# A nanobody meets a DUF4313 protein

Our target is a DUF4313 domain-containing protein from Ruminococcus gnavus: MTNRRILDYNWEYGTEKIMIHVGKYESGGLYIGMLCEIDGNLEFFSDLTKNIPGYELAYNEAYITYDFRKSNLAFIERYKLGVLKPAYARSGFCTYPMVAFDLKRLAELDPEGTKQFAQQVGIELG

Our starting binder is a 122-residue nanobody, numbered sequentially along its chain: QVQLQESGGGLVQAGGSLRLSCAASGNISGIGLMGWYRQAPGKEREFVAGINRSGIPNYADSVKGRFTISRDNAKNTVYLQMNSLKPEDTAVYYCAVFAFDNENGLIRKEYWGQGTQVTVSS

Folding the sequences together gives this model.
Amino acid sequence: MTNRRILDYNWEYGTEKIMIHVGKYESGGLYIGMLCEIDGNLEFFSDLTKNIPGYELAYNEAYITYDFRKSNLAFIERYKLGVLKPAYARSGFCTYPMVAFDLKRLAELDPEGTKQFAQQVGIELG
Amino acid sequence: QVQLQESGGGLVQAGGSLRLSCAASGNISGIGLMGWYRQAPGKEREFVAGINRSGIPNYADSVKGRFTISRDNAKNTVYLQMNSLKPEDTAVYYCAVFAFDNENGLIRKEYWGQGTQVTVSS
């Protein structure tokens, strides 16, 4: 049983009920994605972040995926997940904005995922 | 680990059809989504279609009604039936698998195929 909070994700196809999932990439960086519930089971809905190798990031920083970027940035702002930084990464012909996420806020939304992430990267949530 | 092999690409005239397939091998437990992305020259890779563990499909607006994703669980294979093809569908099509590690679900994993070229002439 998950103790994730259910949030509204607004995009061009309407509004979806989702829960955030806090984790990490194999490279060690912060991962944030979205899950939905279908017939009592958690299912992958979409990624919020994008793993772009070759950039140094603080433990709470991540680039935002290009797919549905406007909706993703609005969602981050609405739920106060973090602060848009003036930094970005380039991959191919696209640029990806960086957000500095608030891990205490993430812990309110996905307590178990955020706790495990914090433990793996060696930080305390206070 | 998961290995992906795409097939079925080629050259086709506008209005034609192609069927792509993607065979997955290796340890596939914990797979959350299988799907197709495409990348045209000078553009970013974009989502085309996906199908989750429950078999529920999702499509990009640009392909709805023309493309159909399906899966064969016995073969660990996903298919993309592409009908009414247009020149703007010309791209390299990539199979993708998005998953989480089997132990605690913390590690986000993604696997990509090598890509298969689809060229739609006018």

The site lies mostly on the target's strands. The binder's CDR3 runs along target residues H21 to E26 and reaches a helix at Q116, while CDR1 and CDR2 meet the target around E43 and F44. Every structure and binding effect here, however plausible, is computed rather than measured. Each round changes the best design so far, which we call the parent sequence.

## CDR3 and its neighbouring loops

We begin with R53K+I56L+I107W+R108N. In CDR2, R53 forms a salt bridge with target E43, and I56 touches target I38. In CDR3, I107 rests on target K24 and E26, and R108 pairs with target D47. These changes make predicted binding far worse, and no reliable pose emerges. Weakening both salt bridges could be responsible.

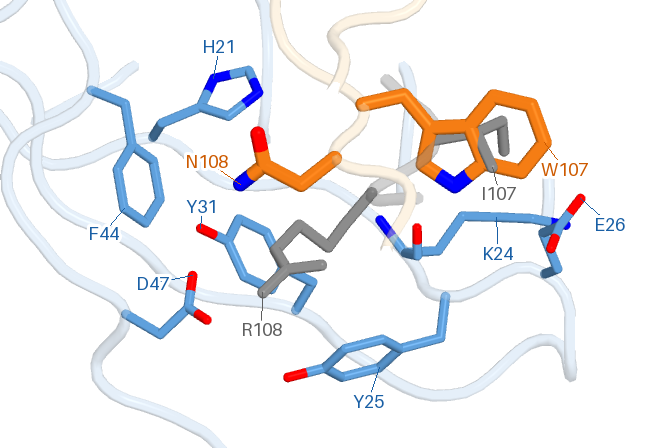
R108N and I107W are laid onto the parent's pose near target K24, E26 and D47, with old side chains gray, new ones orange and target residues blue. Throughout, dashed lines are the polar contacts of just the one model drawn; only those that persist from model to model count as bonds in the text.

Next comes G32I+R53A+F100Y+R108F. Besides both arginines, it replaces G32 in CDR1, which grazes target E43 and F44, and F100 in CDR3, nestled against target H21, Y31 and F44. Binding-wise, the variant is predicted to be severely impaired. Its placement is uncertain, but neither alanine nor phenylalanine can pair with an acid, which may matter.

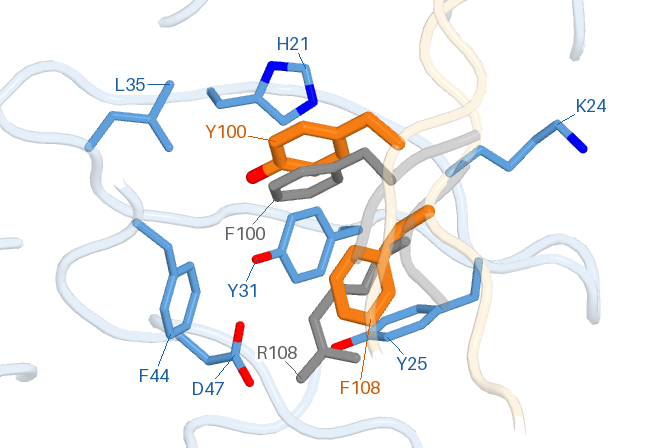
R108F and F100Y appear beside target H21, Y31, F44 and D47.

Now consider G32A+L33I+F98Q+L106G. Binder L33 and F98 lean on target F44, which G32 only brushes, and L106 touches target G23, Q116 and Q120. Carrying these changes, the binder is expected to attach far less firmly. It finds no dependable pose despite keeping its arginines, so hydrophobic packing probably counts too.

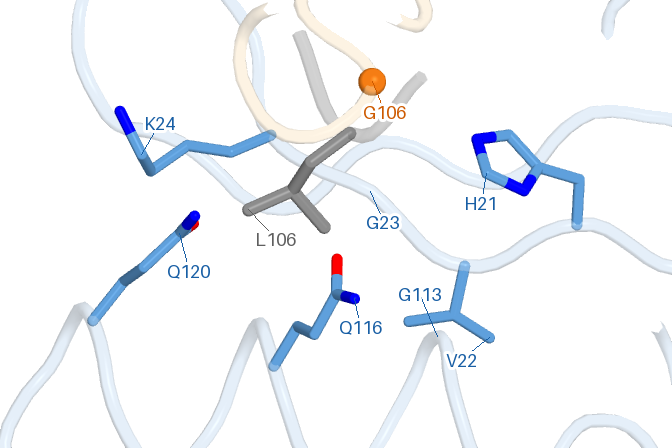
L106G is shown with target G23, Q116 and Q120.

S54Y+F100I+L106F+R108S revisits three of those CDR3 contacts and replaces S54, a CDR2 hydrogen-bond partner of target E43. In the predictions, the combination appears highly detrimental to binding. We have no trustworthy contacts to read, though serine seems too short to replace R108 against target Y25, Y31 and D47.

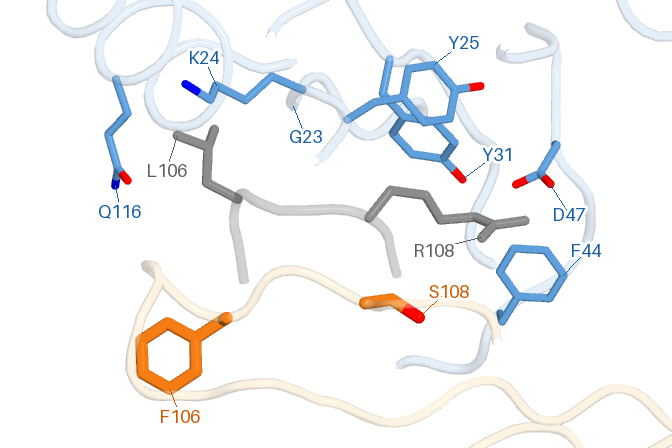
L106F and R108S are laid onto the parent's pose near target Y25, Y31, D47 and Q116.

I107F alters only the side chain lying on target K24 and E26. Introduced into this binder, it impairs predicted binding. The pose is unresolved, and perhaps a rigid ring fits poorly between these charged residues. The starting design remains the parent sequence.

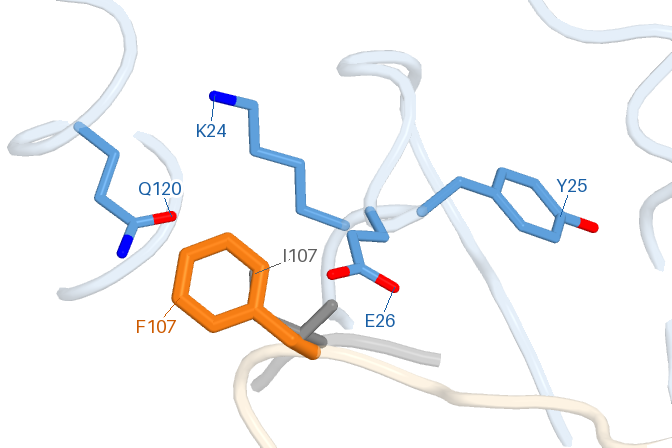
I107F sits beside target K24, Y25 and E26.

F100L swaps the ring touching target H21, Y31 and F44 for a smaller hydrophobic group. By prediction, this binder should bind more avidly than the parent sequence, so we keep the change. L100 retains target H21 and Y31 but gives up F44, while binder L106 gains target H21. The loop may settle differently around leucine in this background.

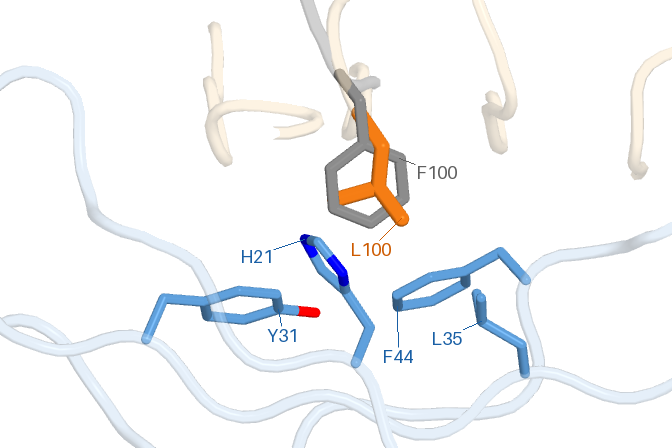
F100L is shown among target H21, Y31, L35 and F44.

## Around the target's acidic residues

The next round is I31M+L33W+R108K+K109Q. In CDR1, I31 covers target L42, E43 and F44, and L33 also meets F44. Binder R108 pairs with target D47, and K109 lies against target E26. The changes make modelled binding much worse, with no clear pose. Tryptophan may crowd target F44, and lysine lacks the flat guanidinium group that suits arginine to tyrosine rings.

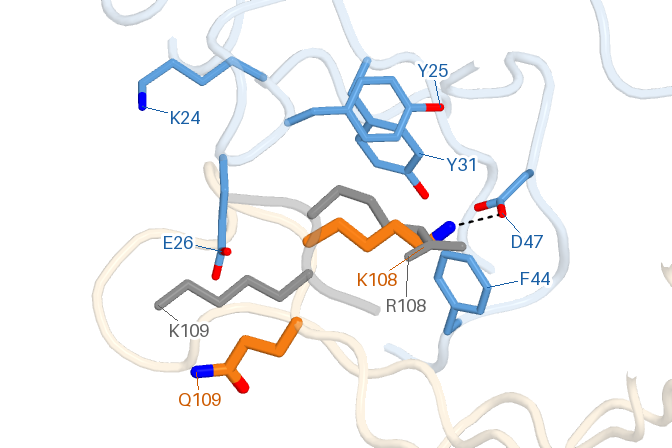
R108K and K109Q appear with target Y25, E26, Y31 and D47.

S54G removes the hydroxyl that bonds to target E43. Binding-wise, this variant is predicted to be impaired. G54 makes no lasting contact, and binder R53 loses its hydrogen bond to the backbone of target L42. Those losses seemingly outweigh a new bond from the binder's framework E44 to the backbone of target G92.

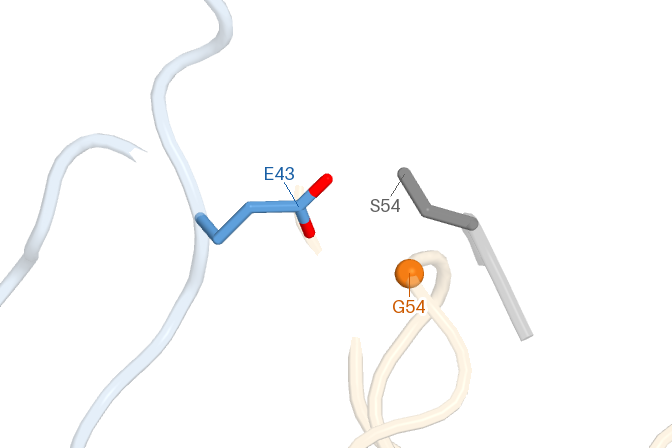
S54G is shown beside target E43.

G32N adds a side chain at a CDR1 position that currently has no stable contact. Carrying it, the binder is expected to attach more firmly, and it becomes the parent sequence. N32 makes no stable contact either, although binder E44 gains a hydrogen bond to the backbone of target F93. The local contacts do not explain the gain.

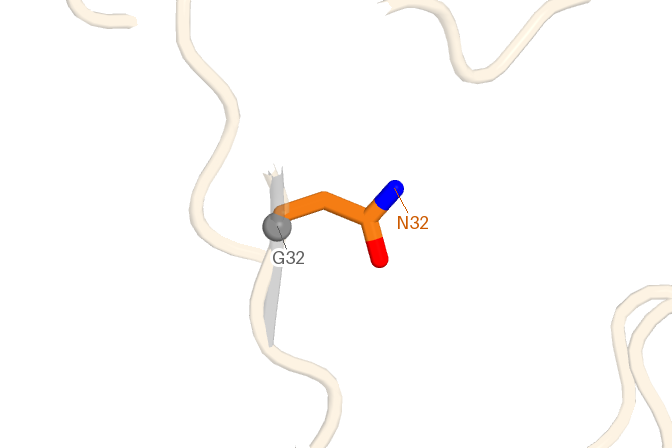
G32N is shown with no target residue close enough to draw.

In S54D+N104I+I107L+R108K, the outgoing residues meet, in order, target E43, Q116, the K24 and E26 pair, and D47 with its nearby tyrosines. The set appears strongly detrimental to computed binding, and no pose is convincing. Aspartate could repel target E43, and lysine may again be a poor substitute for arginine.

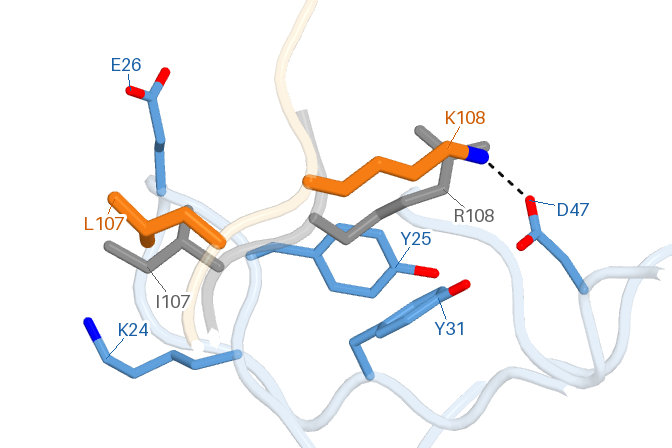
R108K and I107L appear near target K24, E26 and D47.

Then we have I31R+S54Y+L100A+R108Y. Binder I31 lies against target L35, L42, E43 and F44, and S54 bonds to that E43. L100 touches target H21 and Y31, and R108 pairs with target D47. Together, these changes greatly impair predicted binding. The binder cannot be placed reliably; plausible causes include a charge on a largely greasy patch, a cavity at position 100 and the missing salt bridge.

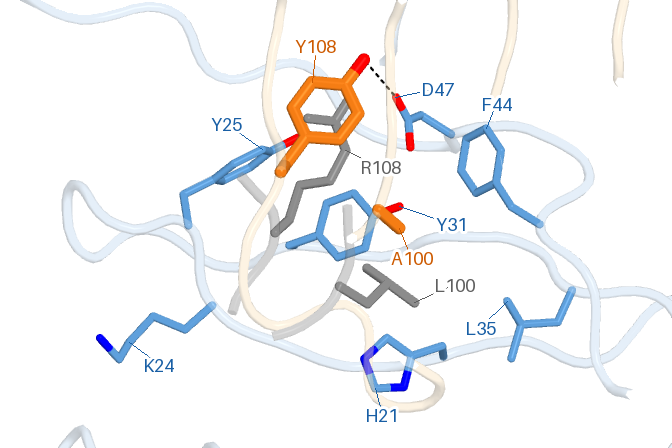
R108Y and L100A are shown with target H21, Y31, F44 and D47.

## The target helix and the CDR2 edge

L106F enlarges a residue that touches target G23, Q116, F117 and Q120 and pairs backbone to backbone with target K24. This binder is predicted to bind about as avidly as the parent sequence, which stays. The ring lies on target H21, E112, G113 and Q116, and the backbone bond is gone, apparently an even trade.

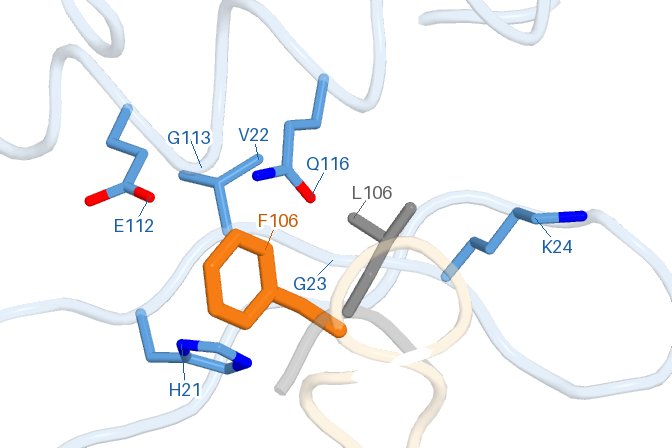
L106F appears among target H21, E112, G113 and Q116.

S54G+N58F+L106F+I107T combines two familiar changes, beside target E43 and the helix, with two new ones. N58 in CDR2 has no persistent contact, and I107 rests on target K24 and E26. The set makes predicted binding better, and all four carry forward.

F58 now reaches target W11 and F45, and binder N52 bonds to the backbone of target F44. F106 meets target G23, K24, Q116 and F117 with its backbone bond intact, T107 keeps target E26, and G54 skims target I38 and E43. The new aromatic packing is an appealing explanation, but nothing isolates it. Notice that neither S54G nor L106F helps alone.

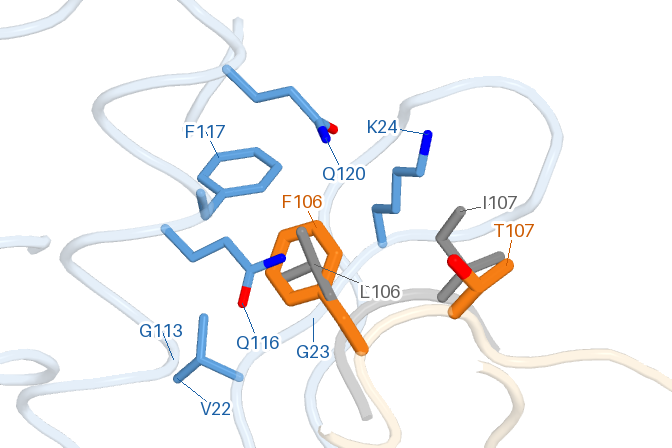
L106F and I107T are shown near target G23, K24, Q116 and F117.

Now take I56D+F98R+N104P+F106W. Binder I56 touches target I38, F98 touches target F44, N104 grazes target H21, and F106 spans strand and helix. Binding-wise, the variant is computed to be impaired. R98 gains a salt bridge to target D47, and D56 keeps target I38, but W106 trades its helix contacts for target H21. Binder F58 also loses target F45, and N52 its bond to target F44. These scattered losses probably cost more than the new bridge returns.

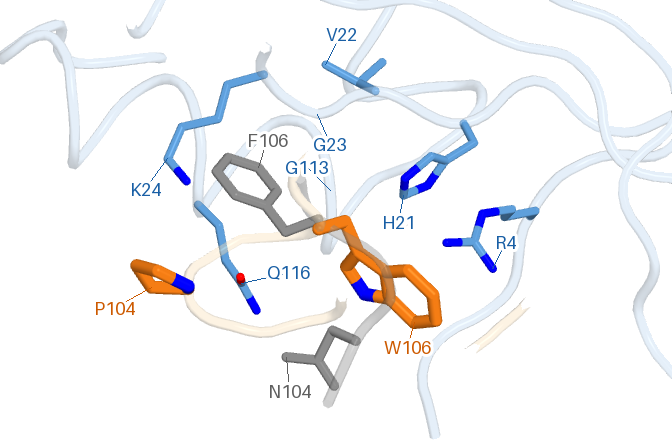
F106W and N104P appear with target H21, K24 and Q116.

## The aromatic patch around target Y31 and F44

I56L+L100F+D101E+E110D restores the ring at position 100, where leucine touches target H21 and Y31. Binder I56 rests on target I38, while D101 and E110 in CDR3 have no regular partners. Carrying these changes, the binder is expected to attach more firmly, giving us a new parent sequence.

F100 regains target F44 as binder F98 lets go of it, and K109 forms a salt bridge with target E26. L56 only skims the target, and both swapped acids remain out of contact. We cannot credit any single change, and the preference at position 100 may depend on its neighbours.

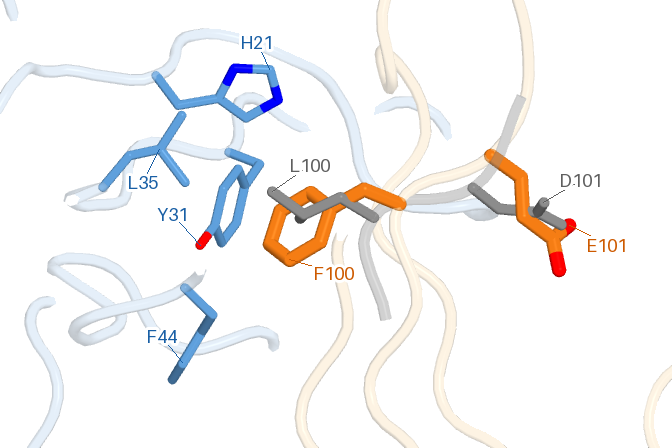
L100F and D101E are shown near target H21, Y31, L35 and F44.

With L33Y+R53H+E103L+R108A, we replace L33 on target F44, E103 at the fringe of target Q116, and the arginines paired with target E43 and D47. The combination appears very detrimental to predicted binding. No credible pose remains, and losing both arginines is the likely reason.

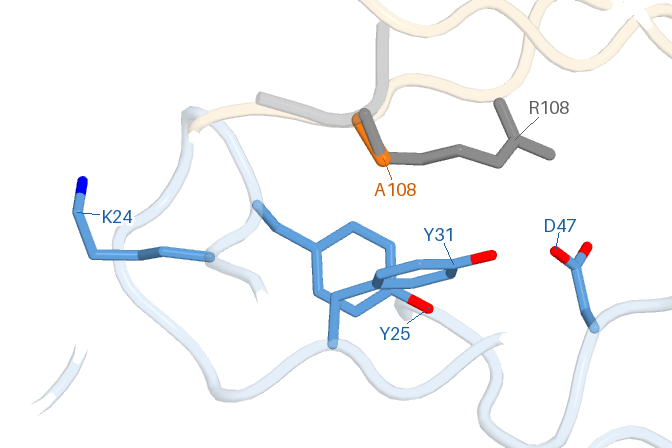
R108A appears beside target K24, Y25, Y31 and D47.

## The whole interface

The best design carries G32N+S54G+I56L+N58F+D101E+L106F+I107T+E110D. Its interface is confidently modelled, and it is predicted to bind far better than the start.

Here is its sequence: QVQLQESGGGLVQAGGSLRLSCAASGNISGINLMGWYRQAPGKEREFVAGINRGGLPFYADSVKGRFTISRDNAKNTVYLQMNSLKPEDTAVYYCAVFAFENENGFTRKDYWGQGTQVTVSS

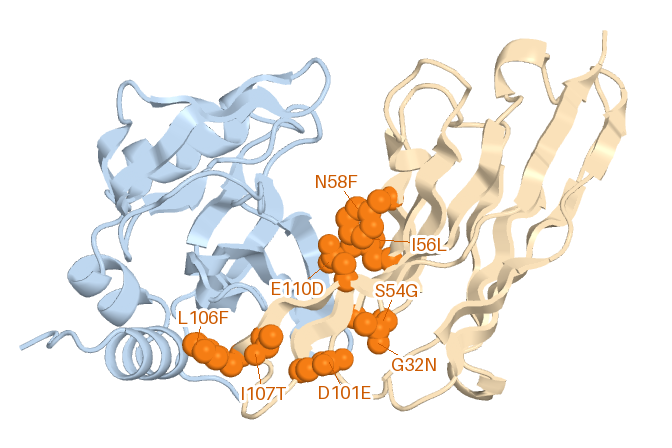
The whole complex shows the target in pale blue and the binder in pale orange, with side chains that differ from the start as orange spheres.

So what does this target want? The predictions favor positive binder side chains facing its acids: R53 at target E43, K109 at target E26, and R108 at target D47, against Y25 and Y31. Every variant replacing either arginine fares far worse, even with lysine, though always alongside other changes.

They also favor hydrophobic cover: binder I31 and L33 on target F44, F58 on target F45, and leucine or phenylalanine at 100 against target H21 and Y31. Either of those side chains suits binder position 106, whose backbone pairs with target K24 in the best design.

They argue against a bulky ring at binder position 107, removing the S54 hydroxyl on its own, and combinations that strip away the arginines or this hydrophobic cover.